Researcher: The target is a Caulobacter protein containing a transcription elongation factor GreA/GreB C-terminal domain, and the binder is a nanobody, numbered sequentially along its chain.

Target sequence: MTERPPLHLAEADFDALSVLVGDHPSTDAPGPALLAEELARAKVVAEADLPVGAVRLGSEVAYFDSRSKMIRRVVLVPPAEADLTARRVSVLTPVGAALIGLSAGDAFCDDSGRELRVIEVVAPGALV

Starting nanobody: EVQLVESGGGLVQAGGSLRLSCVASGITISNRILAWYRQPPGNERDWVATISKTSTFYADSVKGRFTVSRDNAKNTLYLQMNSLEPEDTATYYCWDLRSKIWGQGTLVTVSS

Computed backbone of the complex, before any changes:
Amino acid sequence: MTERPPLHLAEADFDALSVLVGDHPSTDAPGPALLAEELARAKVVAEADLPVGAVRLGSEVAYFDSRSKMIRRVVLVPPAEADLTARRVSVLTPVGAALIGLSAGDAFCDDSGRELRVIEVVAPGALV
Amino acid sequence: EVQLVESGGGLVQAGGSLRLSCVASGITISNRILAWYRQPPGNERDWVATISKTSTFYADSVKGRFTVSRDNAKNTLYLQMNSLEPEDTATYYCWDLRSKIWGQGTLVTVSS
């Protein structure tokens, strides 16, 4: 099995995500653990070098979930802004952590075999 | 009012081809995320294919045999199904992510 390629993150995103993970130490929850793992091996790049269409904080993401077999659309937000009735999903949830840094066509597969595949990414503030 | 109306289903022999159509009204399909699902007799609805603004995506079981496309001028989503197998027998539905509306379905029967 090849390891996942490192995520590319803008410096501001890396810093914000690092703070969020640090504010939730010692929970044995899979979301924070996954995000911490991704941050440890991320490549920090200049904003101009970030791949266009990469999932970031504030991105609106449509993705296929192999467990439900449904396509869902969510906005990735910090934990304090989470609201499932408005489809605002915390980056510290398993889904949120899995989607950060992916682009359309990329997939995350967890240990249970659940696949999350990115269909479309709308960048923060790119609506209309 | 959003409506999706599928057509083009029917009886076909294994190895054959069919093209399904999904005509939309009440929405413009350009740049929308649209999908085909199917429900085999006595089974749950399964994902088949998705079209986004820039890309198409397929379930492993149909890759290389099925092609999803759209015609914006006709406001119609298509599913071209080639090399059909008896396991492709199902009612096929189109679905729009934004409205969450399903079509009524069109039955495809593939005989051996």

How does this design sit?

Modeller: Every structure and binding outcome here is computed, a reasonable guess rather than a measurement. The nanobody lies across the target's strands. In its framework, Y37 hydrogen-bonds to the backbone of target K69 and rests on M70, D46 forms a salt bridge with K69, and W47 meets F64. From CDR1, I33 covers target I119 and E120. From CDR2, T50 touches I71, and F57 lies against R117 and I119. In CDR3, W95 covers M70 and I71, L97 meets I71 and R73, and K100 sits near the target's R87.

Researcher: Taking that as the parent, is the A35W, L97S variant a gain, a loss or neutral for binding?

Modeller: A predicted loss. Binder A35 only grazes target I71, while L97 lies against I71 and R73. The variant cannot be placed reliably. Tryptophan may crowd the interface, or serine may leave a hydrophobic contact unfilled.

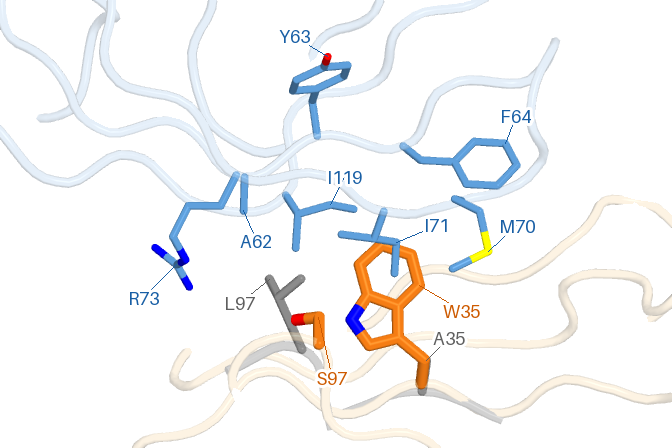
A35W and L97S, laid onto the parent's pose near target M70, I71 and R73, with old side chains gray, new ones orange and target residues blue. These views use one predicted model apiece and draw its polar contacts as dashes; the text goes by what most predictions agree on, which may be fewer bonds.

Researcher: Would the T50I, F57V variant bind less well than the parent?

Modeller: Yes, less well, by the prediction. Both mutations are in CDR2, where T50 meets target I71 and F57 covers R117 and I119. No dependable pose emerges. Valine probably lacks the ring's reach, though the larger isoleucine could also be responsible.

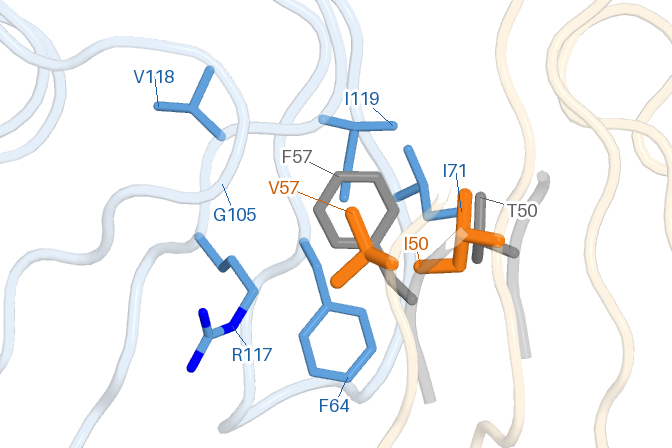
T50I and F57V with target I71, R117 and I119.

Researcher: How does I33T with F57L stack up against the parent?

Modeller: It is predicted to fall behind. Binder I33 and F57 both contact target I119, and with both replaced the docking becomes uncertain. Two smaller side chains, one of them polar, may cover that hydrophobic residue poorly.

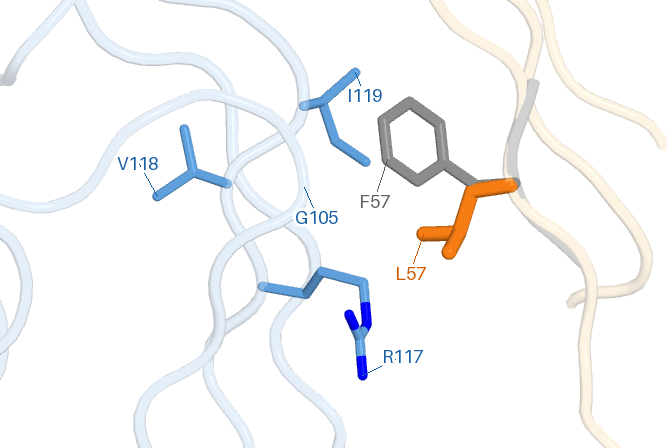
F57L, laid onto the parent's pose beside target R117 and I119.

Researcher: Would W95Y count as an affinity-maturing mutation?

Modeller: No, it erodes predicted affinity. The CDR3 tryptophan spans target M70 and I71, and this mutation alone leaves the pose in doubt. Tyrosine is still aromatic, but its single ring may be too small to cover both.

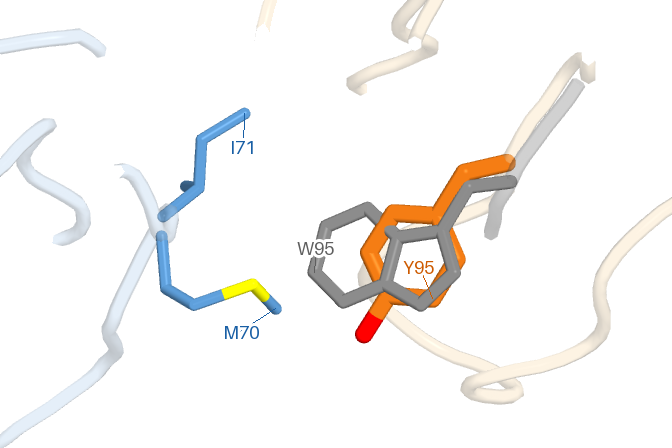
W95Y beside target M70 and I71.

Researcher: How would you label I33H: gain, loss or neutral?

Modeller: A computed loss. Isoleucine lies against target I119 and E120, whereas histidine gives no trustworthy placement. A flat, polar ring presumably fits there less well than a branched hydrocarbon, even with a glutamate nearby.

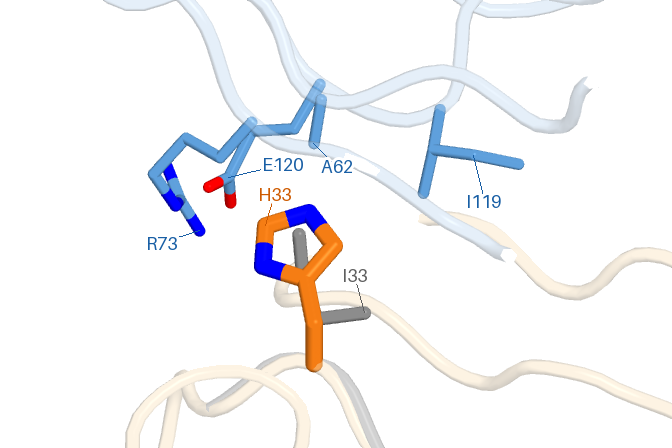
I33H, laid onto the parent's pose near target I119 and E120.

Researcher: Would T50S with S52D bind less well than the parent?

Modeller: Yes, it is expected to. Binder T50 contacts target I71, and S52 just brushes I119. The variant finds no settled position. Serine removes a methyl group, and aspartate puts negative charge near target E120, so either could hurt. The starting design remains the parent.

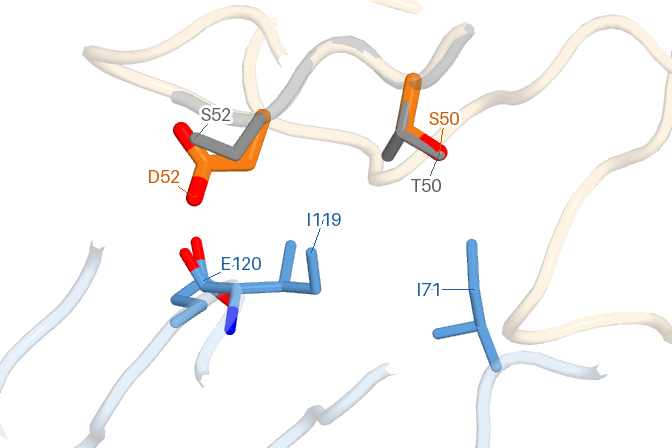
T50S and S52D, laid onto the parent's pose by target I71, I119 and E120.

Researcher: Where does the L34M, K53R variant stand against the parent?

Modeller: Ahead of it in the prediction, so it becomes the parent. Neither leucine nor methionine at CDR1 position 34 makes a lasting target contact. At CDR2 position 53, arginine skims target E120 just as lysine does. The contacts don't explain the gain or say which mutation supplies it.

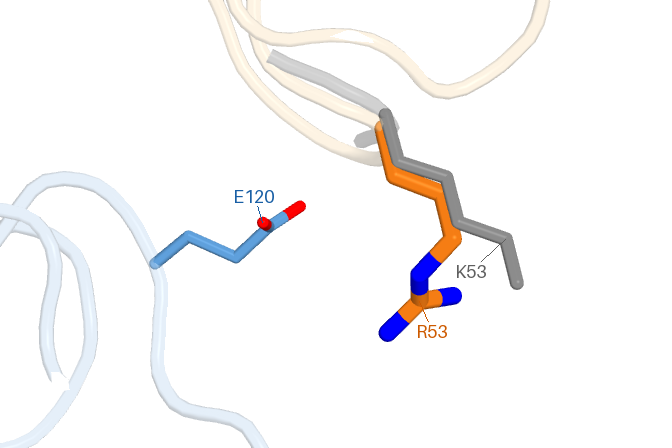
K53R beside target E120.

Researcher: Would N31G with K100Q mature affinity?

Modeller: Yes, predicted affinity rises, and both mutations carry forward. Binder K100 puts a positive charge near target R87, while neutral glutamine makes no persistent contact, which plausibly relieves repulsion. Binder W47 also picks up target R117. CDR1 position 31 has no stable contact before or after, but glycine could affect the loop, so the credit stays with the pair.

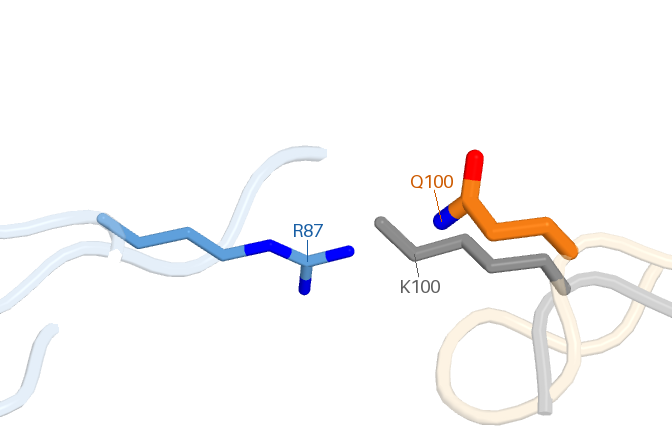
K100Q near target R87.

Researcher: Is I33L with F57L a gain, a loss or neutral?

Modeller: A large predicted loss. In this parent, I33 meets target I119 and E120, and F57 rests on I119. With two leucines, the binding mode is unresolved. Both positions stay hydrophobic, which suggests that shape matters at one or both.

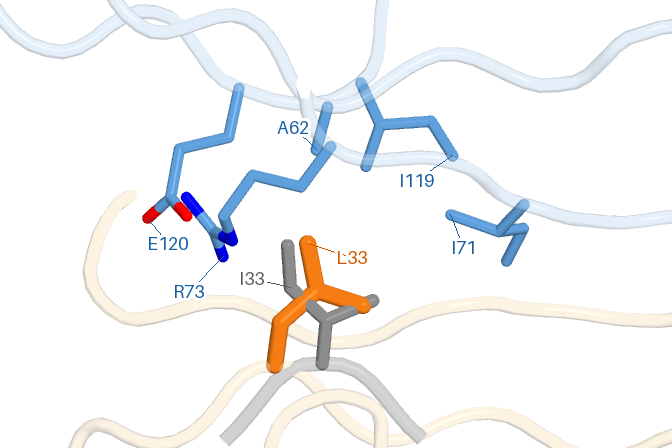
I33L with target I71, R73, I119 and E120.

Researcher: Would R98D bind less well than the parent?

Modeller: No, it is predicted to bind far better, and it becomes the parent. The CDR3 arginine has no consistent target contact, but aspartate forms a salt bridge with target R73. Reversing the charge apparently suits this basic patch. The gain comes even though binder W47 loses its contact with R117.

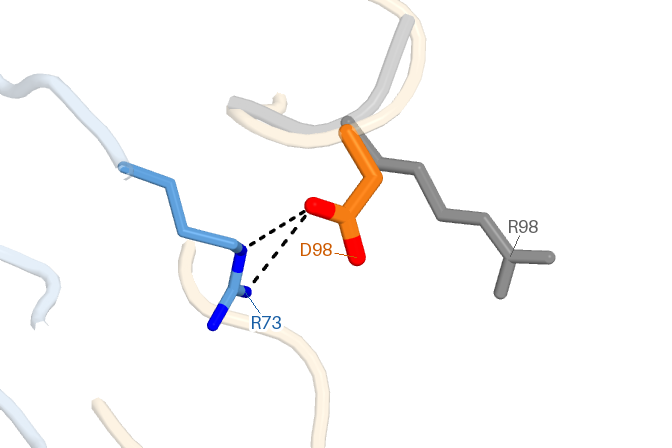
R98D beside target R73.

Researcher: How does the T50W, W95I variant compare with that parent?

Modeller: It is modelled as far behind. Binder T50 and W95 both meet target I71, and W95 also covers M70. No credible pose results. Tryptophan may be too bulky at position 50, and isoleucine too small to replace it at 95.

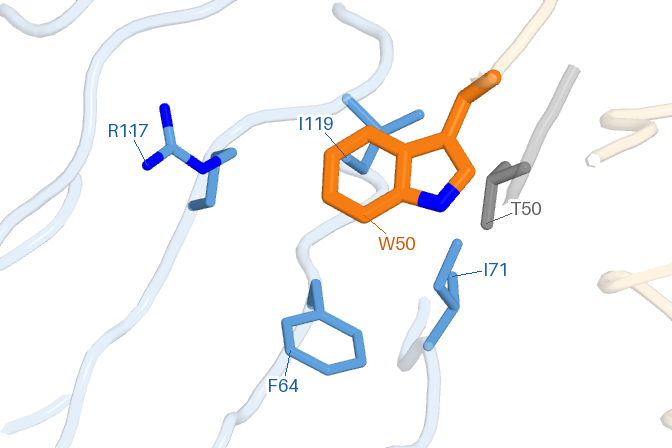
T50W among target F64, I71, R117 and I119.

Researcher: Would A35M with W95Y be affinity-maturing?

Modeller: No, predicted affinity drops sharply. Binder M35 presses against target I71, which alanine hardly reaches, while Y95 keeps M70 but loses I71. Since W95Y also fares worse alone, I infer that methionine cannot replace the tryptophan's contact, and it may carry a cost of its own.

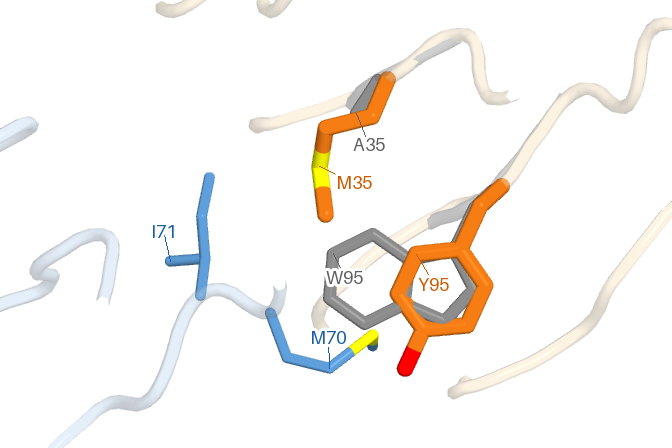
A35M and W95Y beside target M70 and I71.

Researcher: What label does I33R with R53Q get?

Modeller: A heavy loss in the prediction. Binder I33 lies on target I119 and E120, and R53 lightly touches E120. The variant's placement is unreliable. Arginine at 33 might seem a partner for the glutamate, but it replaces a compact hydrophobic group, while R53Q removes a positive charge already nearby. Their effects can't be separated.

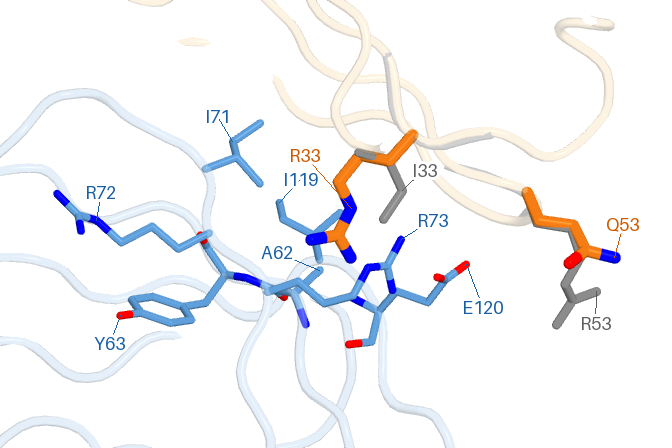
I33R and R53Q, laid onto the parent's pose near target R73, I119 and E120.

Researcher: Would F57L with L97W bind less well than the parent?

Modeller: Yes, far less well, as computed. Binder F57 covers target I119, and L97 fits against I71 and R73. The variant has no clear docking position. F57L is shared with earlier losing pairs, though tryptophan could also crowd R73, the partner of binder D98.

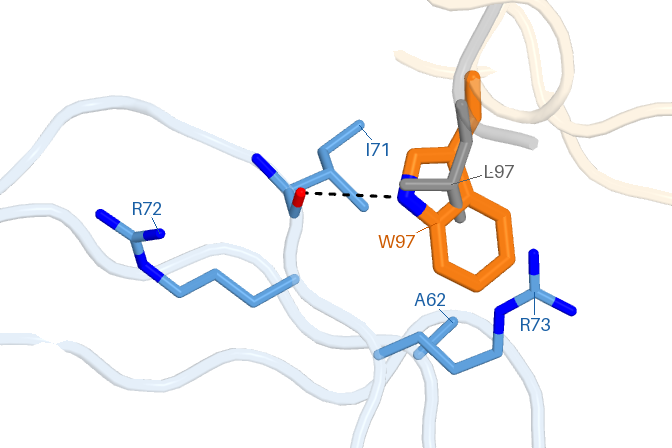
L97W with target I71, R72 and R73.

Researcher: How does S52T with F57Y stack up?

Modeller: Far behind the parent in predicted binding. Binder T52 grazes target I119 and E120 as serine does. Y57 keeps the ring's contact with I119 and adds a hydrogen bond to its backbone. Those contacts don't account for the drop, but an extra hydrogen bond evidently does not guarantee a better design.

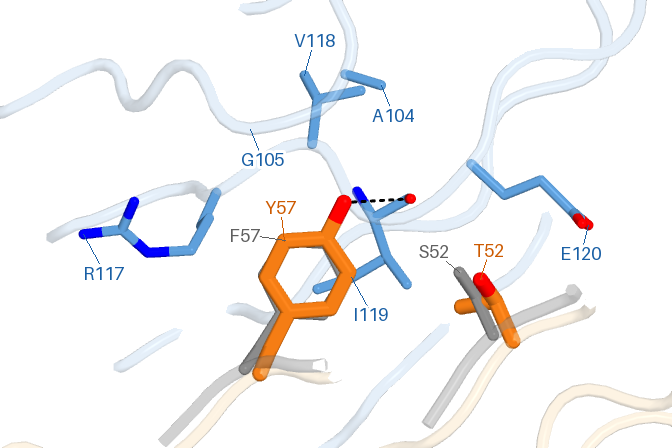
S52T and F57Y with target R117, I119 and E120.

Researcher: Would S52V mature affinity?

Modeller: No, it greatly erodes predicted affinity. Serine only brushes target I119 and E120, whereas valine sits against E120. That places a nonpolar group beside a charged residue. Because this mutation stands alone, it also suggests that the position has little use for anything larger than serine.

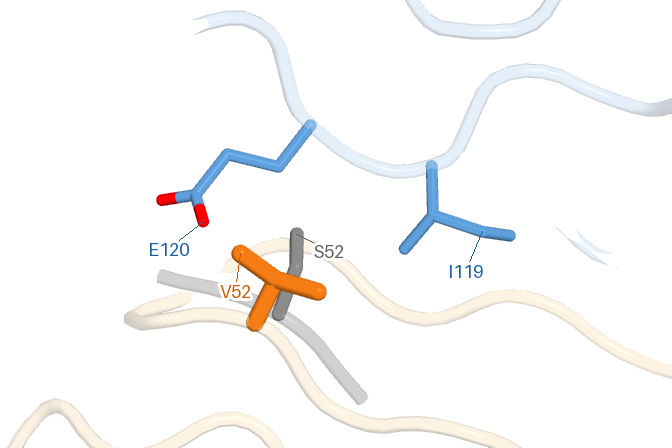
S52V beside target I119 and E120.

Researcher: Is S52Y with F57A a gain, a loss or neutral?

Modeller: A large computed loss. It adds a ring where binder S52 skims target I119 and E120, and removes the ring that F57 lays on I119. The pose becomes doubtful. An aromatic group at 52 apparently cannot stand in for the one at 57.

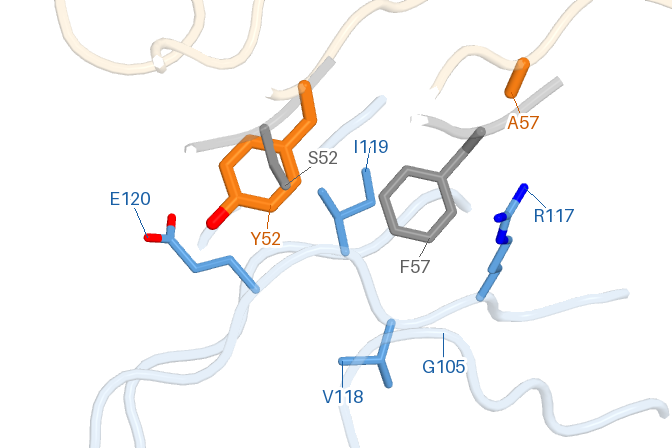
S52Y and F57A near target R117, I119 and E120.

Researcher: Would F57Y with D98W bind less well than the parent?

Modeller: Yes, much less well, according to the prediction. Binder F57 contacts target I119, and D98 pairs with R73. The variant can't be positioned with any certainty. Tryptophan cannot form that salt bridge, a likely cost, although F57Y may contribute too.

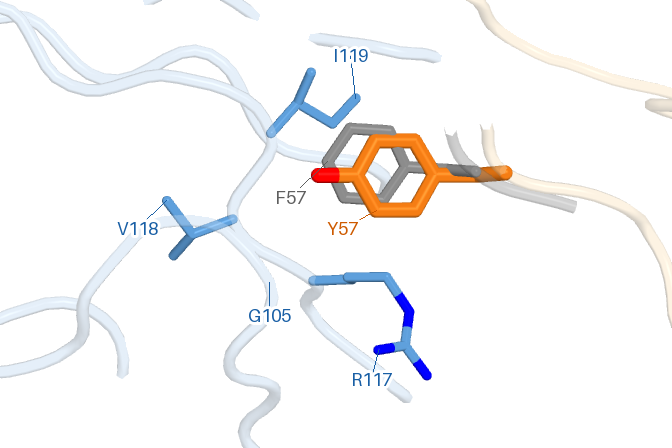
F57Y beside target R117 and I119.

Researcher: Where does S52Y with F57W stand against the parent?

Modeller: Far behind, as modelled. Where serine makes only glancing contact, binder Y52 lies against target I119 and E120 and hydrogen-bonds to E120. W57 keeps I119 and reaches R117. However, binder L97 loses its contact with target R73. The added bulk in CDR2 may shift the nanobody at CDR3's expense.

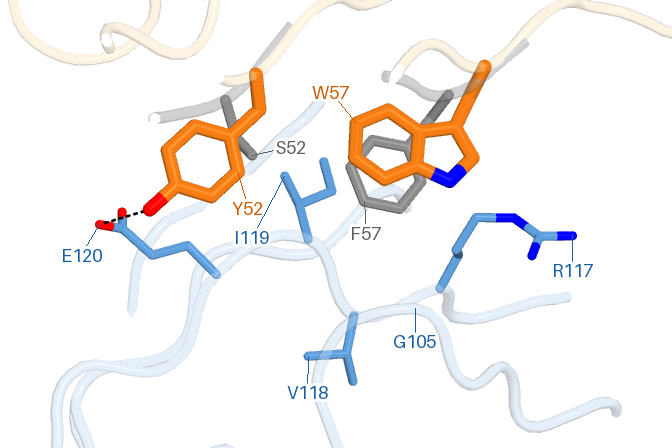
S52Y and F57W with target R117, I119 and E120.

Researcher: Which design comes out best overall?

Modeller: The R98D variant, which carries N31G, L34M, K53R, R98D and K100Q. It is predicted to bind far better than the starting design, and its interface is modelled with confidence.

Final nanobody: EVQLVESGGGLVQAGGSLRLSCVASGITISGRIMAWYRQPPGNERDWVATISRTSTFYADSVKGRFTVSRDNAKNTLYLQMNSLEPEDTATYYCWDLDSQIWGQGTLVTVSS

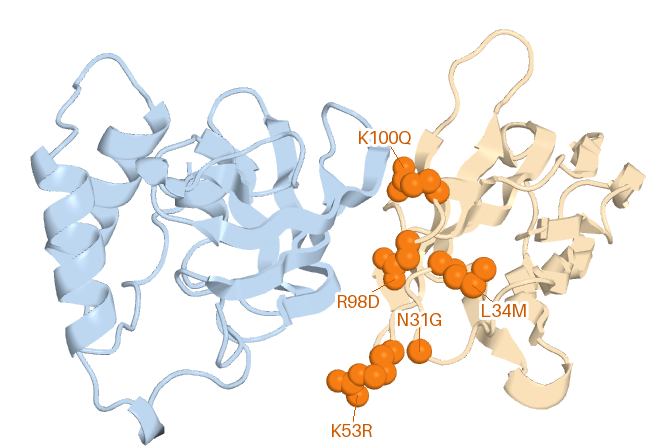
The final complex, with the target pale blue, the binder pale orange and side chains that differ from the start as orange spheres.

Researcher: What does this target want from a binder?

Modeller: The predictions favor close hydrophobic cover on its strands. Target M70 and I71 take a broad tryptophan at binder position 95, supported by T50 and L97 on I71 and by Y37 and W102 on M70. Target I119 takes a branched isoleucine at 33 and a phenylalanine at 57. The framework also holds F64 through W47, and K69 through Y37's hydrogen bond and D46's salt bridge. The evidence is most direct for W95 and I33, since positions 50, 57 and 97 change only in pairs.

Around that core, the predictions favor complementary charge: aspartate at binder position 98 for target R73 and, less certainly, a neutral residue at 100 near R87. They favor keeping binder S52 and probably A35 small. They disfavor shrinking the aromatic side chains, putting polar groups at 33, and adding bulk to CDR2, even when that bulk makes new contacts.